User: What is the target?

Expert: It is a bacterial tRNA-binding protein, or possibly one domain of it. All structures and outcomes here are computed, not measured.

User: The binder is an antibody Fv, and both sequences follow.

Target: MEKIITFEEFTKVDLRVGTIIEVNDFPEARNPSYQMVIDFGSLGTRKSSAQITTLYAKEDLLHRQVVAVVNFPKKQIGKFMSECLVVGAVKDQDVCLLSPEILVKNGSPVV

Starting Fv: VH: QVQLQESGPGLVAPSQSLSITCTVSGFSLDSYSVNWVRQPPGKGLEWLGMISVLGDSTYNSALKSRLSISKDNSKSQVFLKMNSLHTDDTARYYCARLPTPEDPYWGQGTTVTVSS VL: DIVLTQSPASLSASVGETVTITCRASGNIKDLLAWYQQKQGKSPQLLVYYAQLLADGVPSRFSGSGSGTQYSLKINSLQPDDFGSYYCQHINAKYTFGGGTKLEIK

Predicted starting complex, target first:
């Protein structure tokens, strides 16, 4: 089912490249998830969680670049404040992360 | 403006413990990790360990048994403790914000001399 | 732990020459490599990160290259201000430094 959007609507979503600099288990989460700290360069660091424990071990994620939406409202999950949404391709119940093919400056926009 | 400043004892006797405090400003320890690096006189840089945003500590494997790193986010302070000092531990000790590769920030460092 | 081996340990060169410093990693570090310059009595300063990206304010005569386990820092048209020590660093959970290269200007 196709929905037509304008370029202006697309640009309302602020997509940025960030680097995962910390990864921890998130035992309070309803579904198996990691907590992450992501560096967006001059935009600062942001915390996020994602259901990516099946496809990724923590060592696979550390210092990996990801694509995230940085302009969603923050979401409190217990004591954890989620500050961005890491995006990926849906594979069954899992999420395959998107990354720049070549390492780029943190905070780089994605268009 | 981001700043880090180390405060240490200067002179310490062998077999005693070293304690150094890193006071940070211009950023929150809730948002950035802090690393410890030392440099013996005339020698290279040696990473000692770090404390993460989320509170986990990681250490140089060769020194792990003697090191403890902790922090107090409300005071903007990071603490390094090293036990069982040797004269080889004489060095300039830095705290630094390293994990954000395009914007590292270093303290001025503090010299610690281990001598009888 | 990853070990970084820099070579040469020291070198002398004249103003205007081009020099290359190498950093070999004991395992694949996936371009997660930084280069620092350190002047006598000063804190290290970032030159290059992610193996090839130039830090802000660093002259374009500096460049980084390499992949996998082999990395290089190249300094074109050496200037007097380039005297000092150079370190590579692995950007990982343990931020390992290379042994350093001392660059002396003739």
């Amino acid at each position: 089912m196709e929905k037509i959007i304008t370029f202006e609507e697309f640009t309302k979503v602020d997509l940025r490249v960030g680097t995962i600099i910390e990864v921890n288990d998130f035992p309070e989460a309803r579904n198996p998830s990691y907590q992450m700290v992501i560096d967006f360069g001059s935009l600062g660091t942001r915390k996020s969680s994602a259901q990516i424990t099946t496809l990724y071990a923590k060592e696979d994620l550390l210092h990996r670049q990801v694509v995230a939406v940085v302009n969603f409202p923050k979401k409190q999950i217990g004591k954890f404040m989620s500050e961005c949404l890491v995006v990926g391709a849906v594979k069954d119940q899992d999420v395959c992360l998107l990354s720049p093919e070549i390492l780029v400056k943190n905070g780089s926009p994605v268009v | 403006q981001v700043q880090l400043q180390e405060s240490g004892p200067g002179l310490v006797a062998p077999s005693q413990s070293l304690s150094i405090t890193c006071t940070v400003s211009g950023f929150s320890l809730d948002s950035y990790s802090v690393n410890w690096v030392r440099q013996p006189p005339g020698k290279g840089l040696e990473w000692l360990g770090m404390i993460s945003v989320l509170g986990d500590s990681t250490y140089n494997s060769a020194l792990k048994s003697r090191l403890s790193i902790s922090k107090d986010n409300s005071k903007s302070q990071v603490f390094l403790k090293m036990n069982s000092l040797h004269t080889d531990d004489t060095a300039r000790y830095y705290c630094a914000r390293l994990p954000t590769p395009e914007d590292p920030y270093w303290g001025q460092g503090t010299t610690v001399t281990v001598s009888s | 732990d990853i070990v970084l081996t820099q070579s040469p340990a020291s070198l002398s060169a004249s103003v205007g020459e081009t020099v290359t410093i190498t950093c070999r990693a004991s395992g694949n570090i996936k371009d997660l490599l930084a280069w620092y310059q350190q002047k006598q009595g000063k804190s290290p300063q970032l030159l290059v990160y992610y193996a090839q990206l130039l830090a802000d304010g660093v002259p374009s005569r500096f460049s980084g290259s390499g992949s996998g386990t082999q990395y290089s820092l190249k300094i074109n048209s050496l200037q007097p201000d380039d005297f000092g020590s150079y370190y590579c660093q692995h950007i990982n959970a343990k931020y390992t430094f290379g042994g350093g290269t001392k660059l002396e200007i003739k």

Where does it sit?

Expert: Numbering each chain sequentially, the site spans target strands carrying Thr19, Ile21, Glu22, Val37, Asp39, Thr45, Lys47 and His63, plus the loop from Leu103 to Asn106. Heavy CDR-H1 meets Thr45 and Lys47, CDR-H2 meets Glu22 and Val37, and CDR-H3 lies by Ile21, Asp39 and Asn106. The light chain covers Thr19, His63 and the loop. This design is our first reference.

User: Is the target predicted to be bound less tightly after heavy Thr100Tyr/light Gln52Ile?

Expert: Yes, far less tightly. Heavy Thr100 rests against target Asp39, while light Gln52 only grazes Leu103. The variant has no reliable pose, so crowding by the tyrosine ring is only a guess.

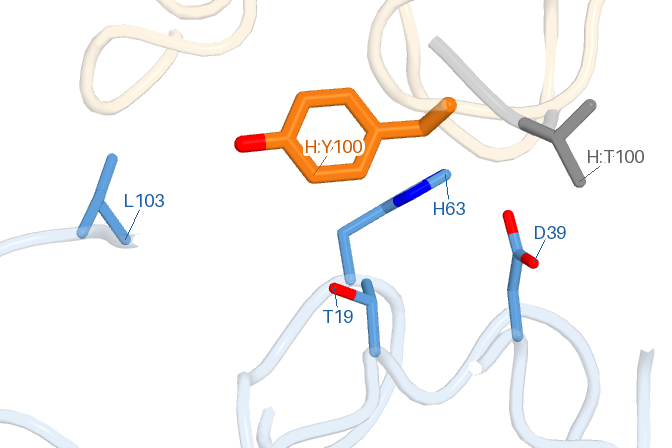
Heavy Thr100Tyr near target Thr19, Asp39, His63 and Leu103, with the old side chain gray, the new orange and target residues blue. Here and below, any dashes link polar atoms that lie close in one sampled model; the text counts only contacts that most of the models share.

User: Is heavy Pro99Lys/Thr100Gln tolerated without loss of predicted affinity?

Expert: No, affinity is lost. Heavy Lys99 keeps proline's contact with target Ile21 and hydrogen-bonds to its backbone, while Gln100 adds a hydrogen bond to Asp39. However, heavy Asp30 loses its backbone bond to target Lys47, so the longer side chains may shift the fit.

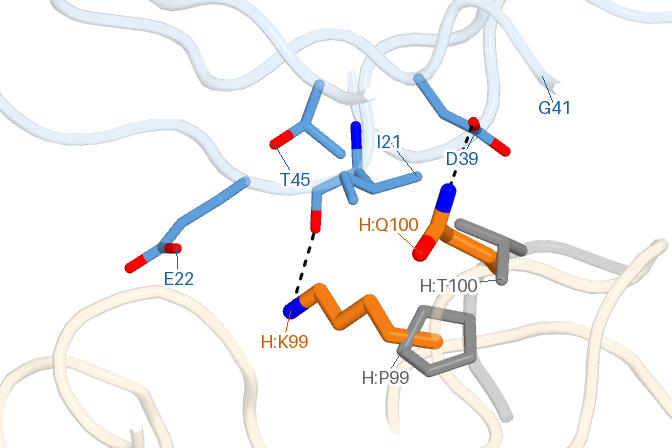
Heavy Pro99Lys/Thr100Gln with target Ile21, Glu22, Asp39 and Thr45.

User: What is your best estimate of how heavy Thr100Ile/light Leu32Phe affects binding?

Expert: It weakens greatly, by this estimate. The original residues lie against target Asp39 and His63, respectively. Isoleucine removes a hydroxyl beside an acid and phenylalanine adds bulk, but with no dependable pose the cause stays open.

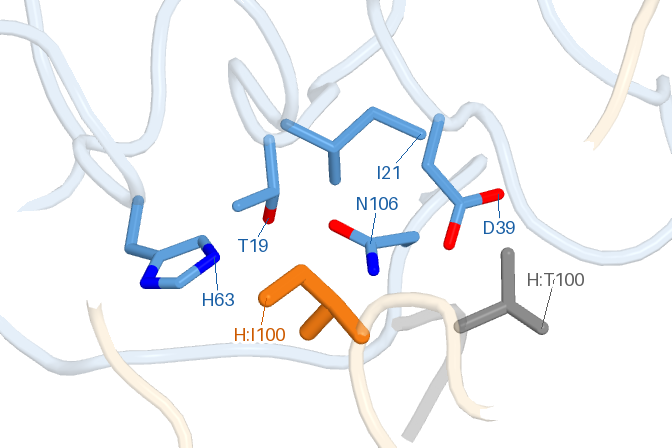
Heavy Thr100Ile with target Thr19, Ile21, Asp39, His63 and Asn106.

User: Will binding be looser after heavy Thr100Asn/light Ala93Gly?

Expert: Yes, looser in the prediction. Heavy Asn100 still touches target Asp39, and light residue 93 still just brushes Leu62 and His63. Light Ile91 trades packing on His63 for a backbone hydrogen bond, and light Asn92 now leans on that histidine. These contacts do not explain the decline.

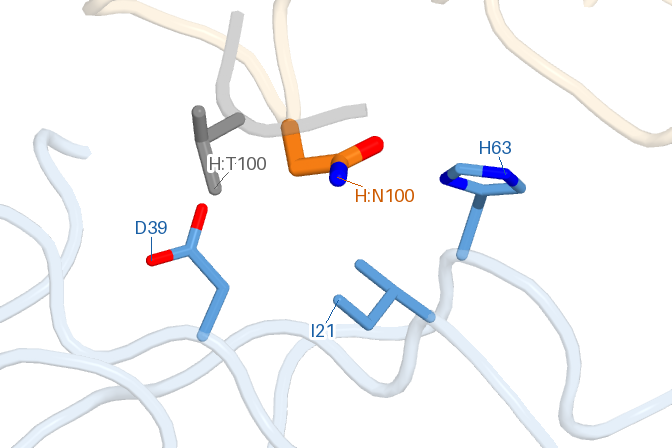
Heavy Thr100Asn with target Ile21, Asp39 and His63.

User: Can the Fv take heavy Val53Phe/Leu54Arg without losing affinity?

Expert: No, predicted affinity falls sharply, and no pose is trustworthy. Both original CDR-H2 residues hydrogen-bond through their backbones to target Glu22 and cover Val37. A large ring and a long, charged side chain plausibly suit that nonpolar patch poorly.

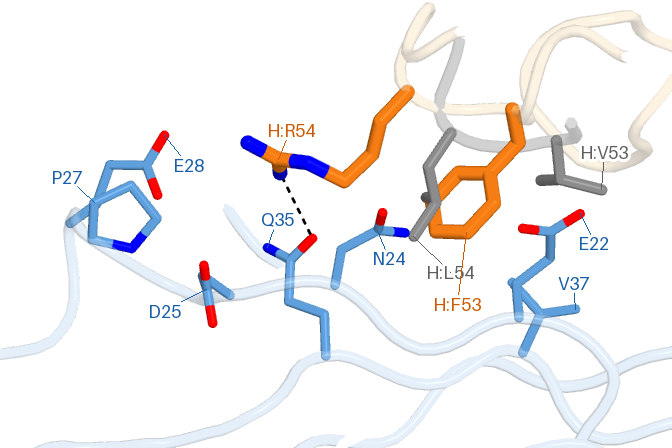
Heavy Val53Phe/Leu54Arg with target Glu22, Asn24, Gln35 and Val37.

User: Would you estimate that heavy Tyr32Arg/light Asn92Tyr strengthens, weakens or preserves binding?

Expert: Weakens, by this estimate. Heavy Arg32 keeps tyrosine's contact with target Thr45 and forms a salt bridge with Asp39. Light Tyr92 makes a backbone bond to His63, which asparagine only skimmed, but light Asp56 loses its salt bridge to target Lys105. A new charge pair is no guarantee of improvement.

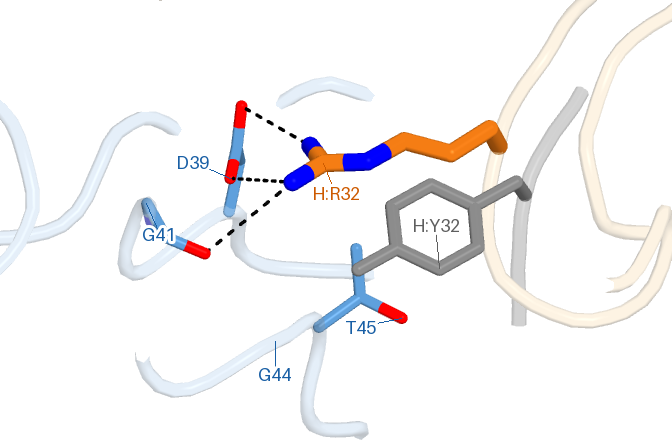
Heavy Tyr32Arg with target Asp39, Gly44 and Thr45.

User: Is the target expected to be held less tightly after heavy Pro101Ser/light Ile91Val?

Expert: No, more tightly, and this variant becomes the reference. Heavy Ser101, like proline, only brushes target Asp39 and Asn106, while light Val91 eases away from His63. The gains are elsewhere: heavy Thr100 now reaches target Thr19 and His63, and light Tyr50 reaches Val104. Removing a rigid proline or trimming the isoleucine may let the loops settle.

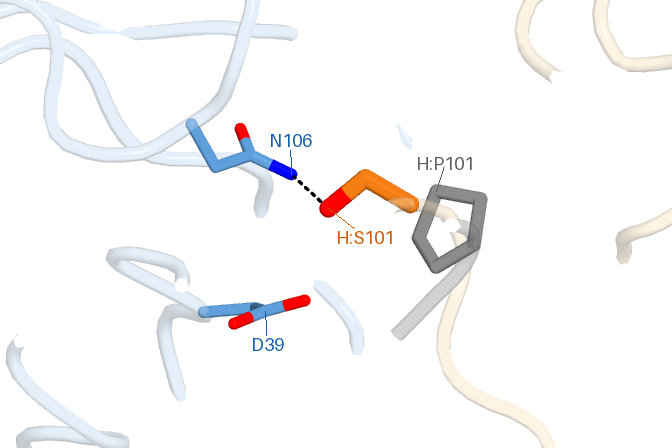
Heavy Pro101Ser with target Asp39 and Asn106.

User: Is heavy Asp56Thr/light Asn92Gly tolerated without loss of affinity?

Expert: Yes, and predicted affinity even improves, so both swaps join the reference. Heavy Asp56 sits near target Glu22, and neutral threonine probably relieves that repulsion. Light Gly92 gives up asparagine's packing on His63 but keeps the backbone bond present in the previous reference. Heavy Thr100 lets go of target Thr19 and His63. Either swap could be responsible.

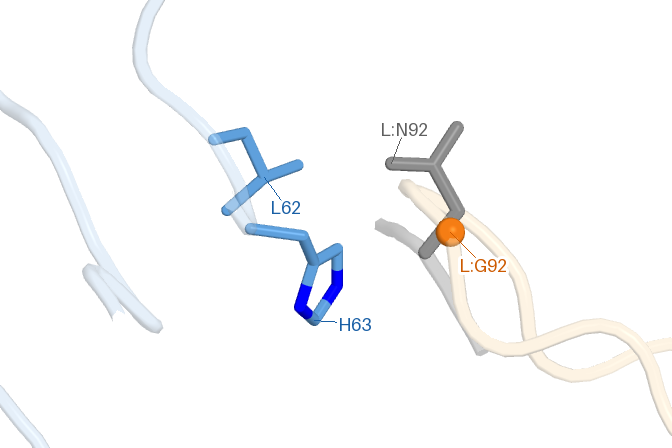
Light Asn92Gly with target Leu62 and His63.

User: What is your estimate for heavy Val53Gln/Thr100Tyr?

Expert: Binding weakens greatly, by this estimate. Heavy Gln53 still covers target Val37, but both it and Leu54 lose their backbone bonds to Glu22. Heavy Tyr100 keeps contact with target Ile21 but loses the bonds threonine makes to Asp39 and Asn106 in the reference. Two polar anchors seem to fail together.

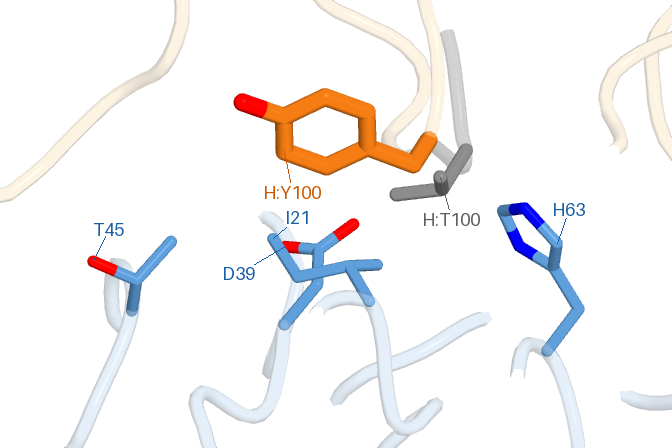
Heavy Thr100Tyr with target Ile21, Asp39, Thr45 and His63.

User: Does heavy Thr100Met/light Leu53Phe loosen the predicted hold?

Expert: Yes, it does. Light Phe53 extends leucine's contact with target Val104 to Leu103 and Lys105. But heavy Met100, lacking a hydroxyl, loses threonine's hydrogen bonds and its packing on Ile21. Heavy Glu102 also loses the salt bridge it has to target Lys105 in the reference. Wider nonpolar contact apparently does not compensate.

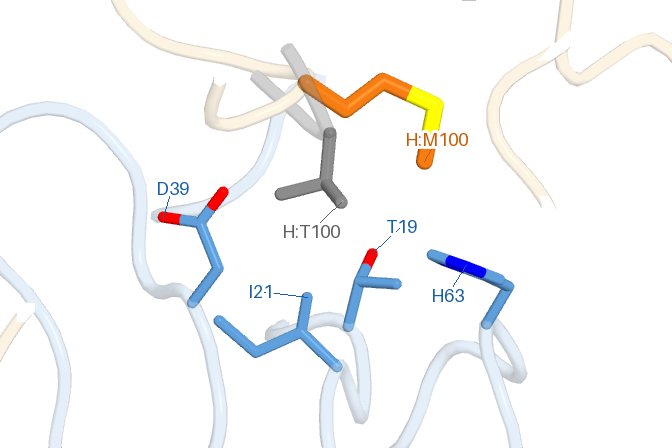
Heavy Thr100Met with target Thr19, Ile21, Asp39 and His63.

User: Is heavy Pro99Leu/light Asp31Leu tolerated?

Expert: Yes, with predicted affinity about unchanged, so the reference stays. Heavy Leu99 grazes target Ile21 and Asp39, where proline now has no steady contact, and light Leu31 sits more firmly on Leu103. Light Asp56 regains its bridge to Lys105. These gains may offset lost hydrogen bonds from heavy Thr100 to Asp39 and light Tyr50 to Asn106.

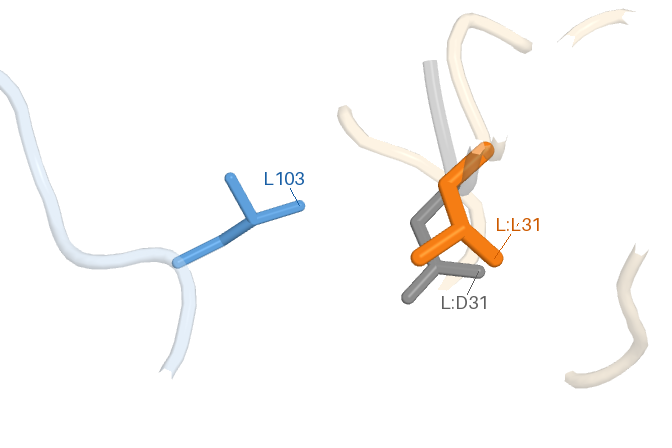
Light Asp31Leu with target Leu103.

User: By your best estimate, does heavy Thr56Ser/light Asp31Asn strengthen, weaken or preserve binding?

Expert: It roughly preserves it, by this estimate, and the reference stands. Old and new residues alike only skim the target, heavy 56 at Glu22 and light 31 at Leu103, though light Asp56 again pairs with Lys105. Serine, like threonine, puts no negative charge beside Glu22.

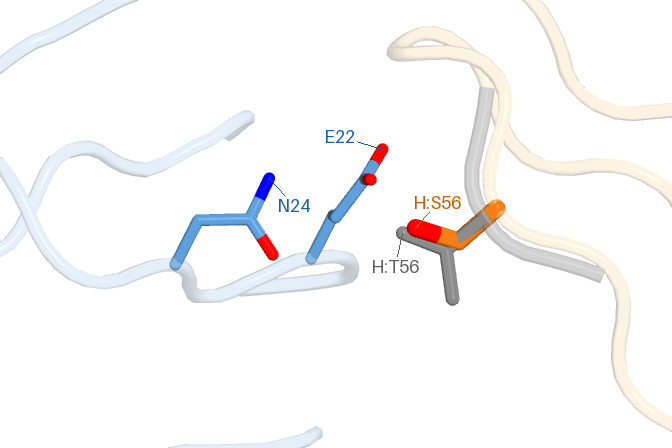
Heavy Thr56Ser with target Glu22 and Asn24.

User: Will the target be bound less tightly after light Tyr49Ser/Gly92Glu?

Expert: Yes, less tightly, as modelled. Light Glu92 keeps the backbone bond to target His63 and adds packing. Light Ser49, in the framework, loses tyrosine's faint touch on target Lys105, and heavy Glu102 loses its bridge to that lysine, although heavy Thr100 and Ser101 gain bonds to Asn106. The tyrosine may help position the bridge.

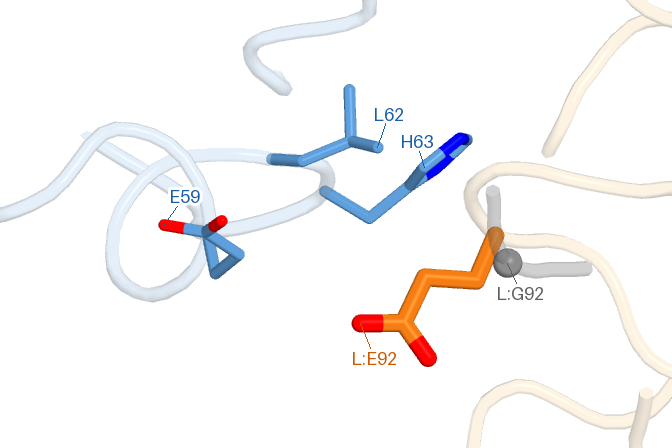
Light Gly92Glu with target Glu59, Leu62 and His63.

User: Does affinity survive heavy Tyr32Leu/Thr56Leu?

Expert: No, the predicted loss is large. Heavy Leu32 loses the ring's contact with target Thr45, and heavy Asp30 and Ser31 lose their backbone bonds to Lys47 and Thr45. Heavy Leu56 remains marginal, near Asn24. Despite new light-chain contacts, the release of CDR-H1 seems the likeliest cause.

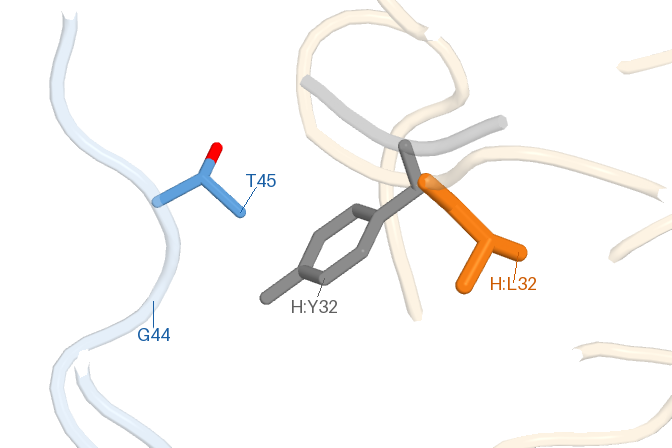
Heavy Tyr32Leu with target Gly44 and Thr45.

User: How do you estimate heavy Ser52Asn/Leu54Ile affects binding?

Expert: It weakens, by this estimate. Heavy Asn52 touches target Glu22 without serine's hydrogen bond. Heavy Ile54 moves to Asn24, giving up leucine's backbone bond to Glu22 and its packing on Glu22, Val37 and Lys47. Branching closer to the backbone may fit poorly here. Heavy Glu102's salt bridge also goes.

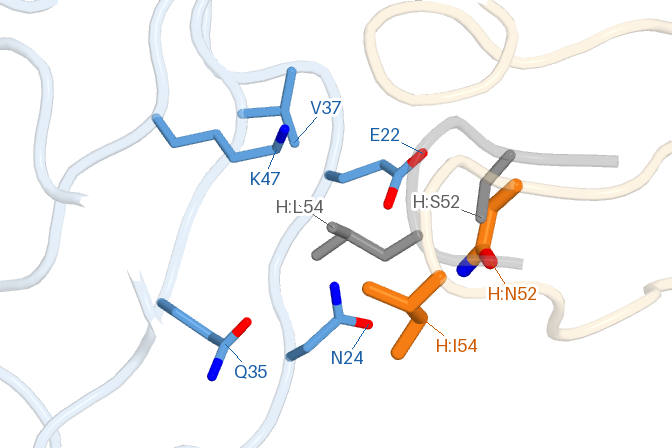
Heavy Ser52Asn/Leu54Ile with target Glu22, Asn24, Val37 and Lys47.

User: Is predicted binding less tight after heavy Ser52Tyr/Gly55Asn?

Expert: No, about equally tight, and the reference is kept. Heavy Tyr52 lies against target Glu22 without serine's hydrogen bond, and heavy Asn55 loses glycine's faint contact there. Heavy Glu102's bridge disappears, while Thr100 and Ser101 gain bonds to target Asn106. The backbone bonds to Glu22 survive, suggesting they matter more than serine's.

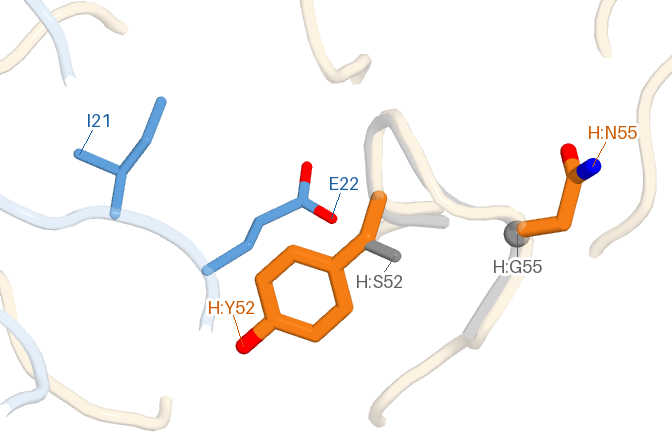
Heavy Ser52Tyr/Gly55Asn with target Ile21 and Glu22.

User: Which design is best overall?

Expert: The one carrying heavy Asp56Thr/Pro101Ser and light Ile91Val/Asn92Gly. It is predicted to bind far better than the start, with a confidently modelled interface.

Final Fv: VH: QVQLQESGPGLVAPSQSLSITCTVSGFSLDSYSVNWVRQPPGKGLEWLGMISVLGTSTYNSALKSRLSISKDNSKSQVFLKMNSLHTDDTARYYCARLPTSEDPYWGQGTTVTVSS VL: DIVLTQSPASLSASVGETVTITCRASGNIKDLLAWYQQKQGKSPQLLVYYAQLLADGVPSRFSGSGSGTQYSLKINSLQPDDFGSYYCQHVGAKYTFGGGTKLEIK

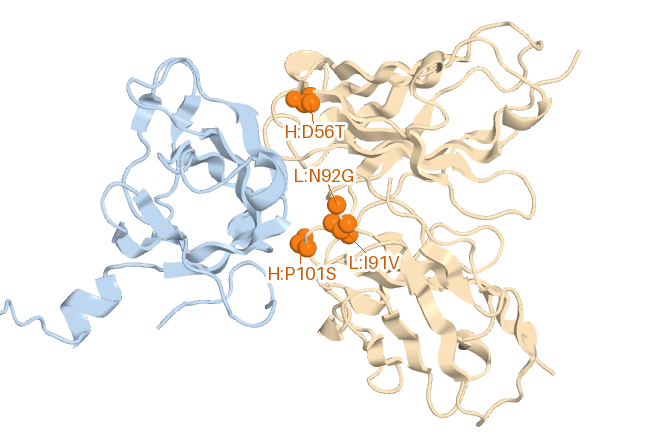
The final complex, with the target pale blue, the binder pale orange and side chains differing from the start as orange spheres.

User: What does this target want from a binder?

Expert: The predictions favor preserving backbone hydrogen bonds: heavy Asp30 and Ser31 to target Lys47 and Thr45, heavy Val53 and Leu54 to Glu22, and light Gly92 to His63. They favor heavy Tyr32 against Thr45, aliphatic side chains at heavy 53 and 54 over Val37, and small, polar heavy Thr100 and Ser101 by Asp39. In the best design, light Tyr50 bonds to target Thr19 and Asn106, and light Leu32 and Leu53 cover His63 and Val104. Heavy Glu102 pairs with Lys105, though that bridge appears expendable.

Small neutral residues are favored at heavy 56, and small ones at light 91 and 92. The predictions discourage an acid beside target Glu22, extra bulk at heavy 53 and 54, and replacing heavy Tyr32 or Thr100. Since every swap comes paired with another, each single-position preference remains an inference.